# Fitting a nanobody to a DUF5615 domain-containing protein

This site on a bacterial DUF5615 domain-containing protein poses a mixed chemical problem. Aromatic and aliphatic side chains lie among arginines and glutamates, so a binder must cover nonpolar surface while giving polar groups a substitute for the water they lose.

Target sequence: MRCLANENFPLSSVHLLRQAGYDVTSIIQEMPGATDHEVLARASREKRIVLTFDRDYGALVYRMRSPVPSGIVLFRFDPQTPEEPAQWLLRVLQQPGLFLEGKFTVIERERVRQRPL

Starting nanobody: QVQLVESGGGLVQPGGSLRLSCAASGFHFFISAMNWVRQPPGKGLEWVSGISAFLSKKTYADSVEGRFTIIRDNDKKMVYLQMTSLKTEDTAVYYCARESEDDPFGDPPEVVVEGQGTQVTVSS

Co-folded model of the target and the binder:
């Protein structure tokens, strides 16, 4: 699984995901100030799953002609620590039969919901 | 095809106990929050209890807290409602419910009733 962490995704979570063996590109580190369209274009080109807190990615993908990445993960909670988003993603990935590719996935503390891209 | 099958209802006296069961299939049970809702005679649906997907955090309506316990069994894809100290006001059709997948952006998510329910009657 290959990810692209949007600018609002904490760097501490990027490090945790890398330590767990995932290939994560960080916008903070590589493209600071990139627009949502530039993020989607890179994620689509590199076949990466976008990790974000930005609700606007739904409109960009479903209602506009933005490039489509391998997947999108939206975190809908206020993290208590910078590591919490990665901890939740790792917990979600342990669920049997759950796939992020081809999906818009919304992670909350109580539930996960998905819609095909 | 989503299926939620409730069972375990019956006629009990006030102060009695019942355990309701819900068998779930056709959706990602493990990532779904699960709920019990009830419909008293002549009234609309009211929420009774919920249980979160991952940490199994349990929540209850004030009217049942301390008397009812929600339980989930992920291996069997079952949800239970252990009811004790039943009151006549608990008389209702009970449904287990999941959250709608139609809009993953909804806040709060819509709770969806899909089963036939199970009748609980508390009467002297």
């Amino acid at each position: 699984m290959r990810c692209l962490a949007n600018e609002n995704f904490p760097l501490s979570s990027v490090h945790l995901l890398r330590q767990a063996g995932y290939d994560v590109t960080s916008i903070i580190q590589e493209m600071p100030g990139a627009t949502d369209h530039e993020v989607l274009a890179r994620a689509s080109r590199e076949k990466r799953i976008v990790l974000t807190f930005d609700r606007d990615y739904g409109a960009l993908v479903y209602r506009m002609r933005s490039p489509v990445p391998s997947g999108i993960v939206l975190f809908r909670f206020d993290p208590q620590t910078p590591e919490e988003p990665a901890q939740w993603l790792l917990r979600v990935l342990q669920q049997p039969g759950l796939f992020l590719e081809g999906k818009f996935t919304v992670i909350e503390r109580e539930r996960v919901r998905q819609r095909p891209l | 095809q989503v299926q939620l099958v409730e069972s375990g209802g019956g006629l009990v006296q006030p102060g009695g106990s019942l355990r309701l069961s819900c068998a779930a299939s056709g959706f990602h049970f493990f990532i779904s929050a699960m709920n019990w809702v009830r419909q008293p005679p002549g009234k609309g649906l009211e929420w009774v209890s919920g249980i979160s997907a991952f940490l199994s955090k349990k929540t209850y309506a004030d009217s049942v807290e301390g008397r009812f316990t929600i339980i989930r069994d992920n291996d069997k894809k079952m949800v239970y409602l252990q009811m004790t100290s039943l009151k006549t006001e608990d008389t209702a059709v009970y449904y287990c419910a999941r959250e709608s997948e139609d809009d993953p952006f909804g806040d709060p998510p819509e709770v969806v009733v899909e089963g036939q329910g199970t009748q609980v009657t508390v009467s002297s």

All structures and binding outcomes here are computed predictions, not measurements. Residues are numbered sequentially along each chain, without an antibody numbering scheme. Each step modifies the best design so far and is compared with it.

## 1. F54S

Consider F54S, which is predicted to worsen binding greatly. The binder's F54 lies against target W88, R91, V92, Q95 and V112. Serine yields no reliable model of the complex, probably because it is too small and polar to cover this patch. F54 stays.

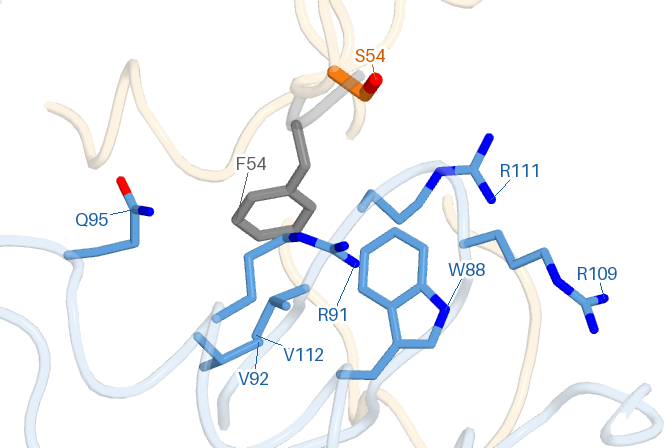
F54S laid onto the earlier pose, with the old side chain gray, the new one orange, and target residues including W88, R91 and V112 blue. Here and below, any dashes link polar atoms that lie close in one sampled model; some don't hold up in repeat predictions, and the text doesn't count them.

## 2. F105G

One would expect the F105G variant to bind far more weakly. The binder's F105 nestles among target Y62, L74, F104 and V106, while its backbone hydrogen-bonds to R76. Glycine removes the ring and may loosen the loop, and the binder can no longer be placed with confidence. F105 stays.

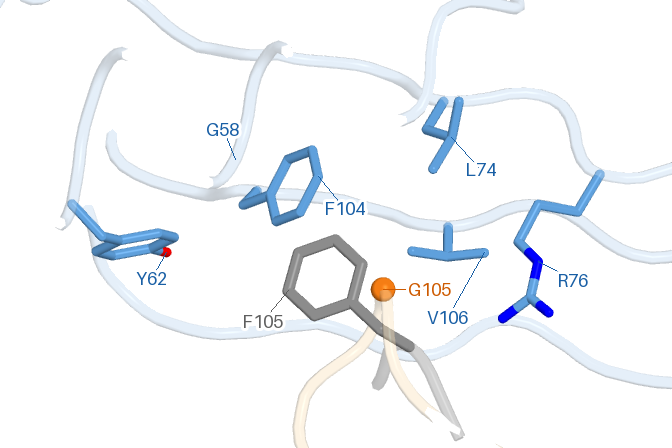
F105G beside target Y62, L74, R76, F104 and V106.

## 3. G106S

The G106S variant is a stronger predicted binder and is carried forward. Serine keeps glycine's backbone hydrogen bond to target R113 and adds one from its side chain, plausibly steadying the loop. Elsewhere, binder P104 gains contact with target V106, and binder F54 trades target V92 for R111.

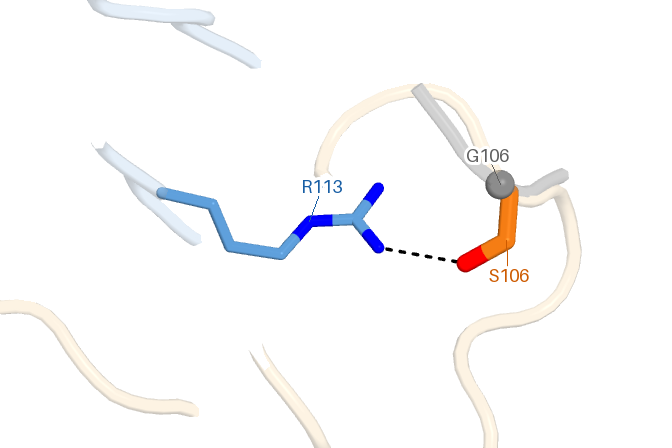
G106S beside target R113.

## 4. S52Y

The prediction for S52Y is strongly affinity-reducing. The binder's S52 rests against target E110. Tyrosine also reaches R109, but binder F54 loses contact with target R111. The bulky ring may disturb its neighbors' fit, so S52 stays.

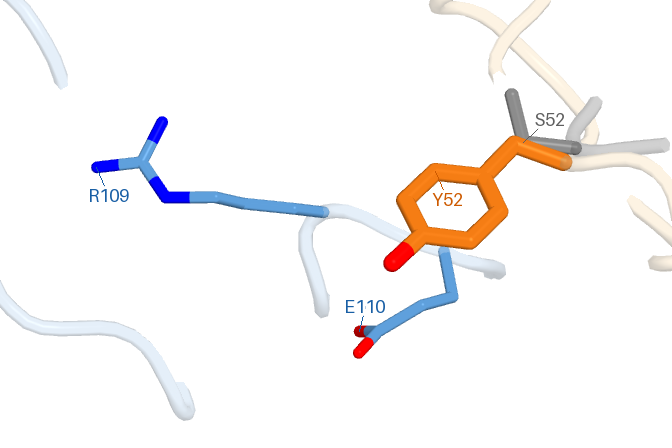
S52Y beside target R109 and E110.

## 5. F30L

As a result of F30L, predicted affinity is gained, and the change is kept. Both side chains touch P96 in a target loop, while binder E99 stops packing against target R111. These contacts do not explain the gain, though leucine may fit the space more easily.

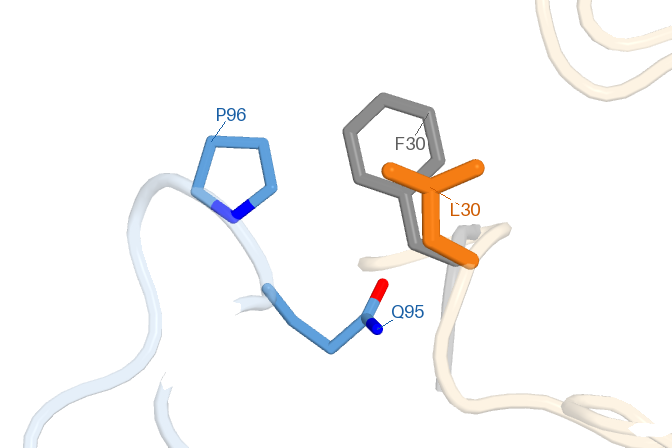
F30L beside target Q95 and P96.

## 6. F54W and E101D

For F54W with E101D, the prediction is much reduced binding. Tryptophan gives up target R111, reaches V92, R109 and E110, and hydrogen-bonds to the backbone of E108 and R109, but binder L55 loses target W88. Binder position 101 stays peripheral. The larger ring may displace its neighbor, although the two changes cannot be judged separately. Neither is kept.

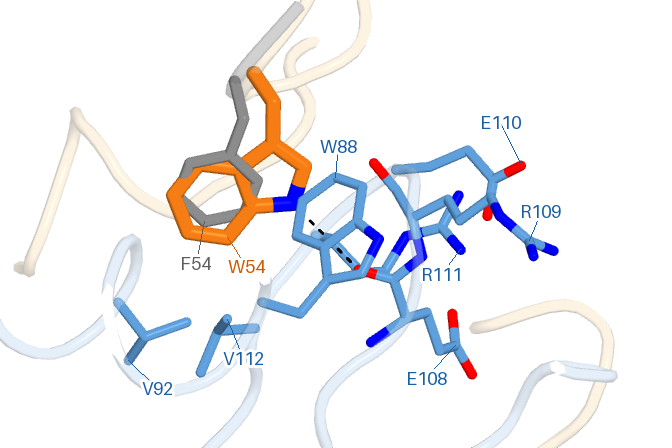
F54W beside target W88, V92, E108, R109 and E110.

## 7. L30W

Consider L30W, which is expected to worsen binding sharply. Tryptophan lies against target Q95 instead of P96. Binder H28 also loses a hydrogen bond to the P96 backbone, suggesting that the large ring unsettles the fit along this target loop. L30 stays.

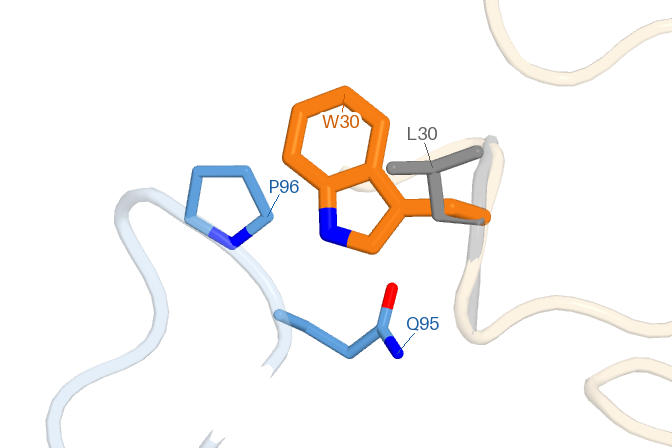
L30W beside target Q95 and P96.

## 8. H28L and F54L

One would expect the variant with H28L and F54L to bind much more weakly. No dependable pose emerges. Leucine cannot reproduce the hydrogen bond from binder H28 to the target's P96 backbone, nor the flat face that F54 offers the patch around target W88. Either loss could matter, and both changes are dropped.

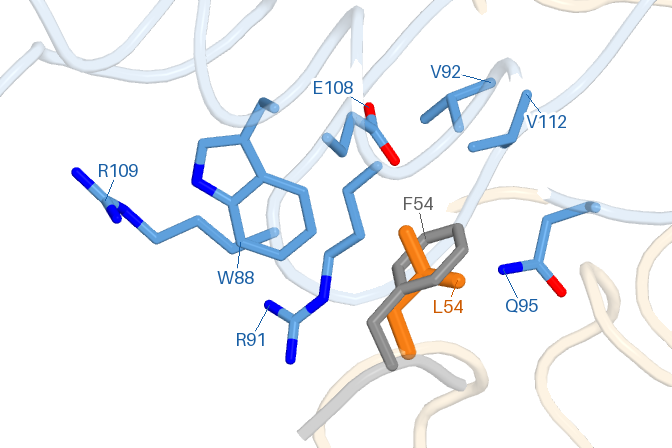
F54L beside target W88, R91, Q95 and V112.

## 9. F54Y

The F54Y variant is a weaker predicted binder. Tyrosine keeps target W88 and hydrogen-bonds to E84 and, backbone to backbone, R109, but it leaves R91, Q95, R111 and V112. Binder H28 and L30 shift from target P96 to Q95. Accommodating the hydroxyl seems to move the binder into a poorer position, so F54 stays.

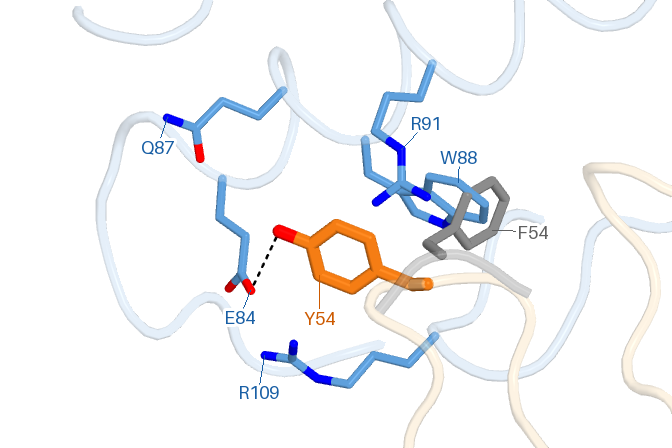
F54Y beside target E84, W88 and R109, with the old binder laid onto the new pose.

## 10. E101L

E101L is predicted to be affinity-reducing. Glutamate only grazes target Q114, and leucine only grazes R113 and Q114, so local contacts explain little. Binder F105 loses target V106, which hints at an indirect effect on the loop. The change is dropped.

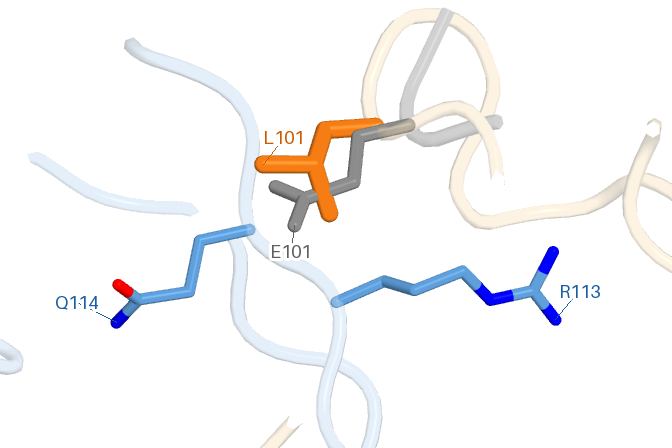
E101L beside target R113 and Q114.

## 11. F54Q

As a result of F54Q, much predicted affinity is lost. The binder's placement becomes uncertain, presumably because a flexible amide cannot replace a nonpolar ring against target W88 and V112. F54 stays.

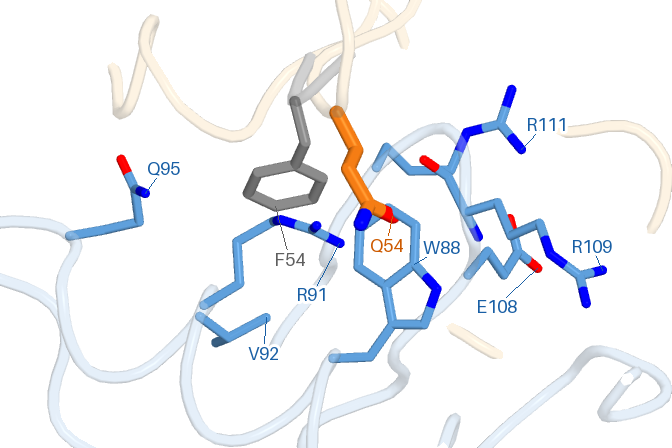
F54Q laid onto the earlier pose, beside target W88, R91, V92 and Q95.

## 12. A53R

For A53R, the prediction is greatly reduced binding. The binder's A53 forms a backbone-to-backbone hydrogen bond with target E110, whereas arginine gives no trustworthy pose. Despite its complementary charge, it may be too large where the chains approach so closely. A53 stays.

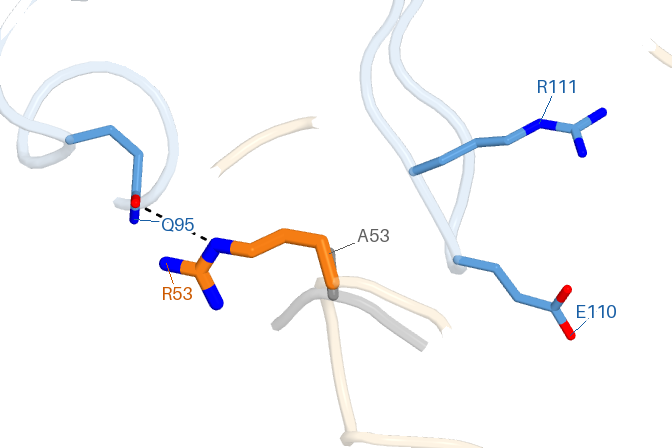
A53R beside target Q95, E110 and R111.

## 13. S100G and S106Y

Consider S100G with S106Y, a pair predicted to worsen binding severely. Binder S100 merely brushes target R113, while S106 hydrogen-bonds to it. The variant cannot be placed reliably. Tyrosine may crowd the arginine, glycine may slacken the loop, or both. Neither change is kept.

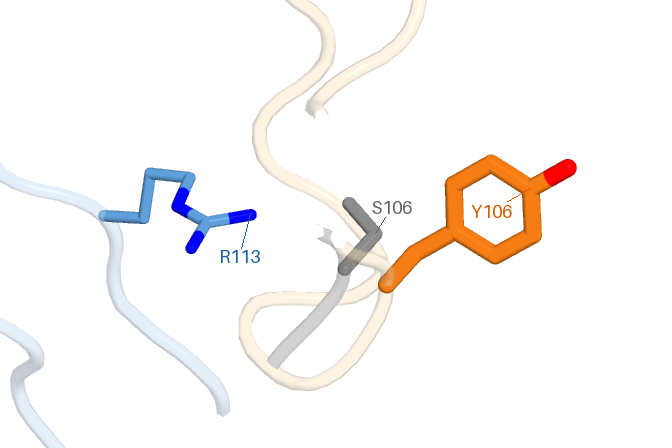
S106Y beside target R113.

## 14. P104N and P109I

One would expect the variant with P104N and P109I to bind far less tightly. Binder P104 lies against target V106, R113 and R115, and binder P109 against R111 and R113. Without them, no convincing complex emerges. The prolines may shape the loop to fit these strands, though their separate roles are unresolved. Both stay.

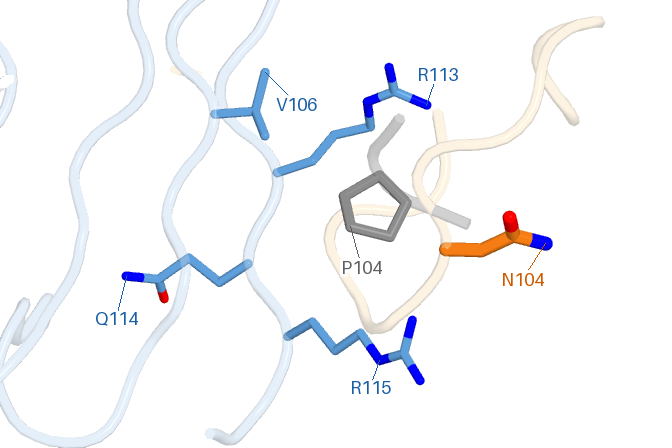
P104N beside target V106, R113, Q114 and R115.

## 15. A33R and E101Q

The variant with A33R and E101Q is a stronger predicted binder, and both changes are carried forward. Alanine scarcely reaches target E110 and R111. Arginine contacts both and forms a salt bridge with E110, though it approaches the like charge of R111.

Glutamine turns marginal binder position 101 into one that lies against target R113 and hydrogen-bonds to the backbone of V112 and Q114. Unlike a carboxylate, its amide can donate hydrogen bonds as well as accept them. Either change, or both, could account for the gain.

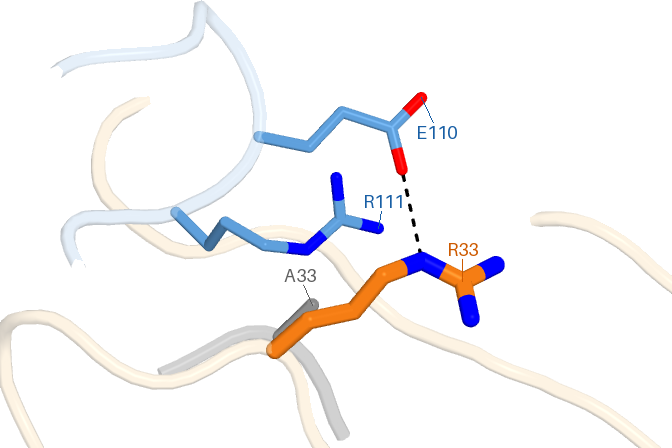
A33R beside target E110 and R111.

## 16. R33D

The prediction for R33D is strongly affinity-reducing, with no well-defined pose. Aspartate cannot keep the salt bridge to target E110 and may repel it, and nearby R111 apparently does not compensate. R33 stays.

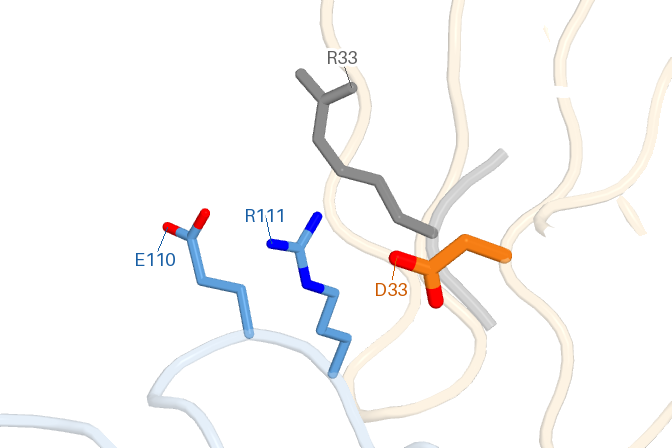
R33D beside target E110 and R111.

## 17. L30Y and S106G

As a result of L30Y and S106G, predicted affinity falls steeply. Tyrosine still touches target P96, while glycine keeps only the backbone hydrogen bond to target R113. This agrees with the earlier preferences for leucine and serine, though the loss cannot be assigned to either change. Both are dropped.

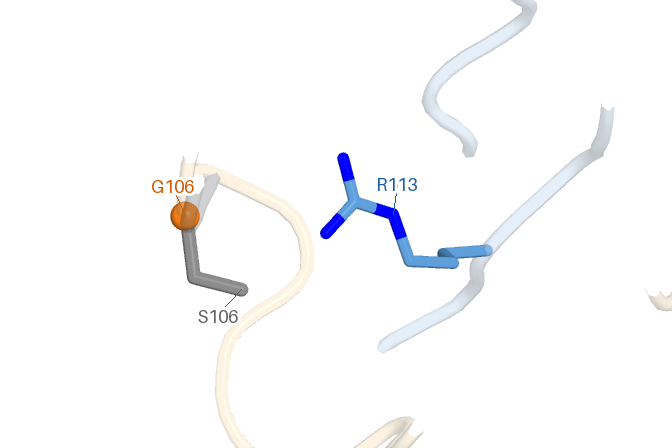
S106G beside target R113.

## What this target wants from a binder

The best design overall carries F30L, A33R, E101Q and G106S. It is predicted to bind far better than the start, and its interface is modelled with confidence.

Final sequence: QVQLVESGGGLVQPGGSLRLSCAASGFHFLISRMNWVRQPPGKGLEWVSGISAFLSKKTYADSVEGRFTIIRDNDKKMVYLQMTSLKTEDTAVYYCARESQDDPFSDPPEVVVEGQGTQVTVSS

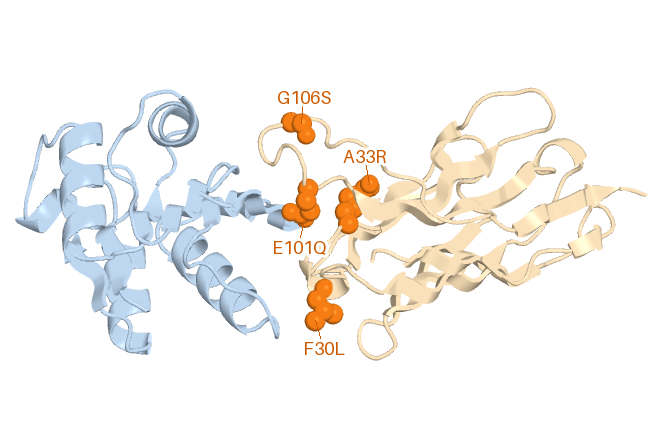
The final complex, with the target pale blue, the binder pale orange, and side chains that differ from the start as orange spheres.

The predictions favor phenylalanine anchors at binder position 54, against the target helix bearing W88, and at 105, among target Y62, L74 and F104. They favor leucine at 30 beside target P96, and small residues at 52 and 53 beside target E110. Along the target strand from R111 to R115, they favor serine at binder position 106 and keeping the proline pair at 104 and 109. Arginine at 33 and glutamine at 101 are favored together, pairing with target E110 and the strand's backbone respectively.

The predictions argue against replacing either anchor, adding bulk at 30, 52 or 53, and placing aspartate at 33 or leucine at 101. Extra contacts alone are a poor guide, since a larger side chain can make new ones while its neighbors lose theirs.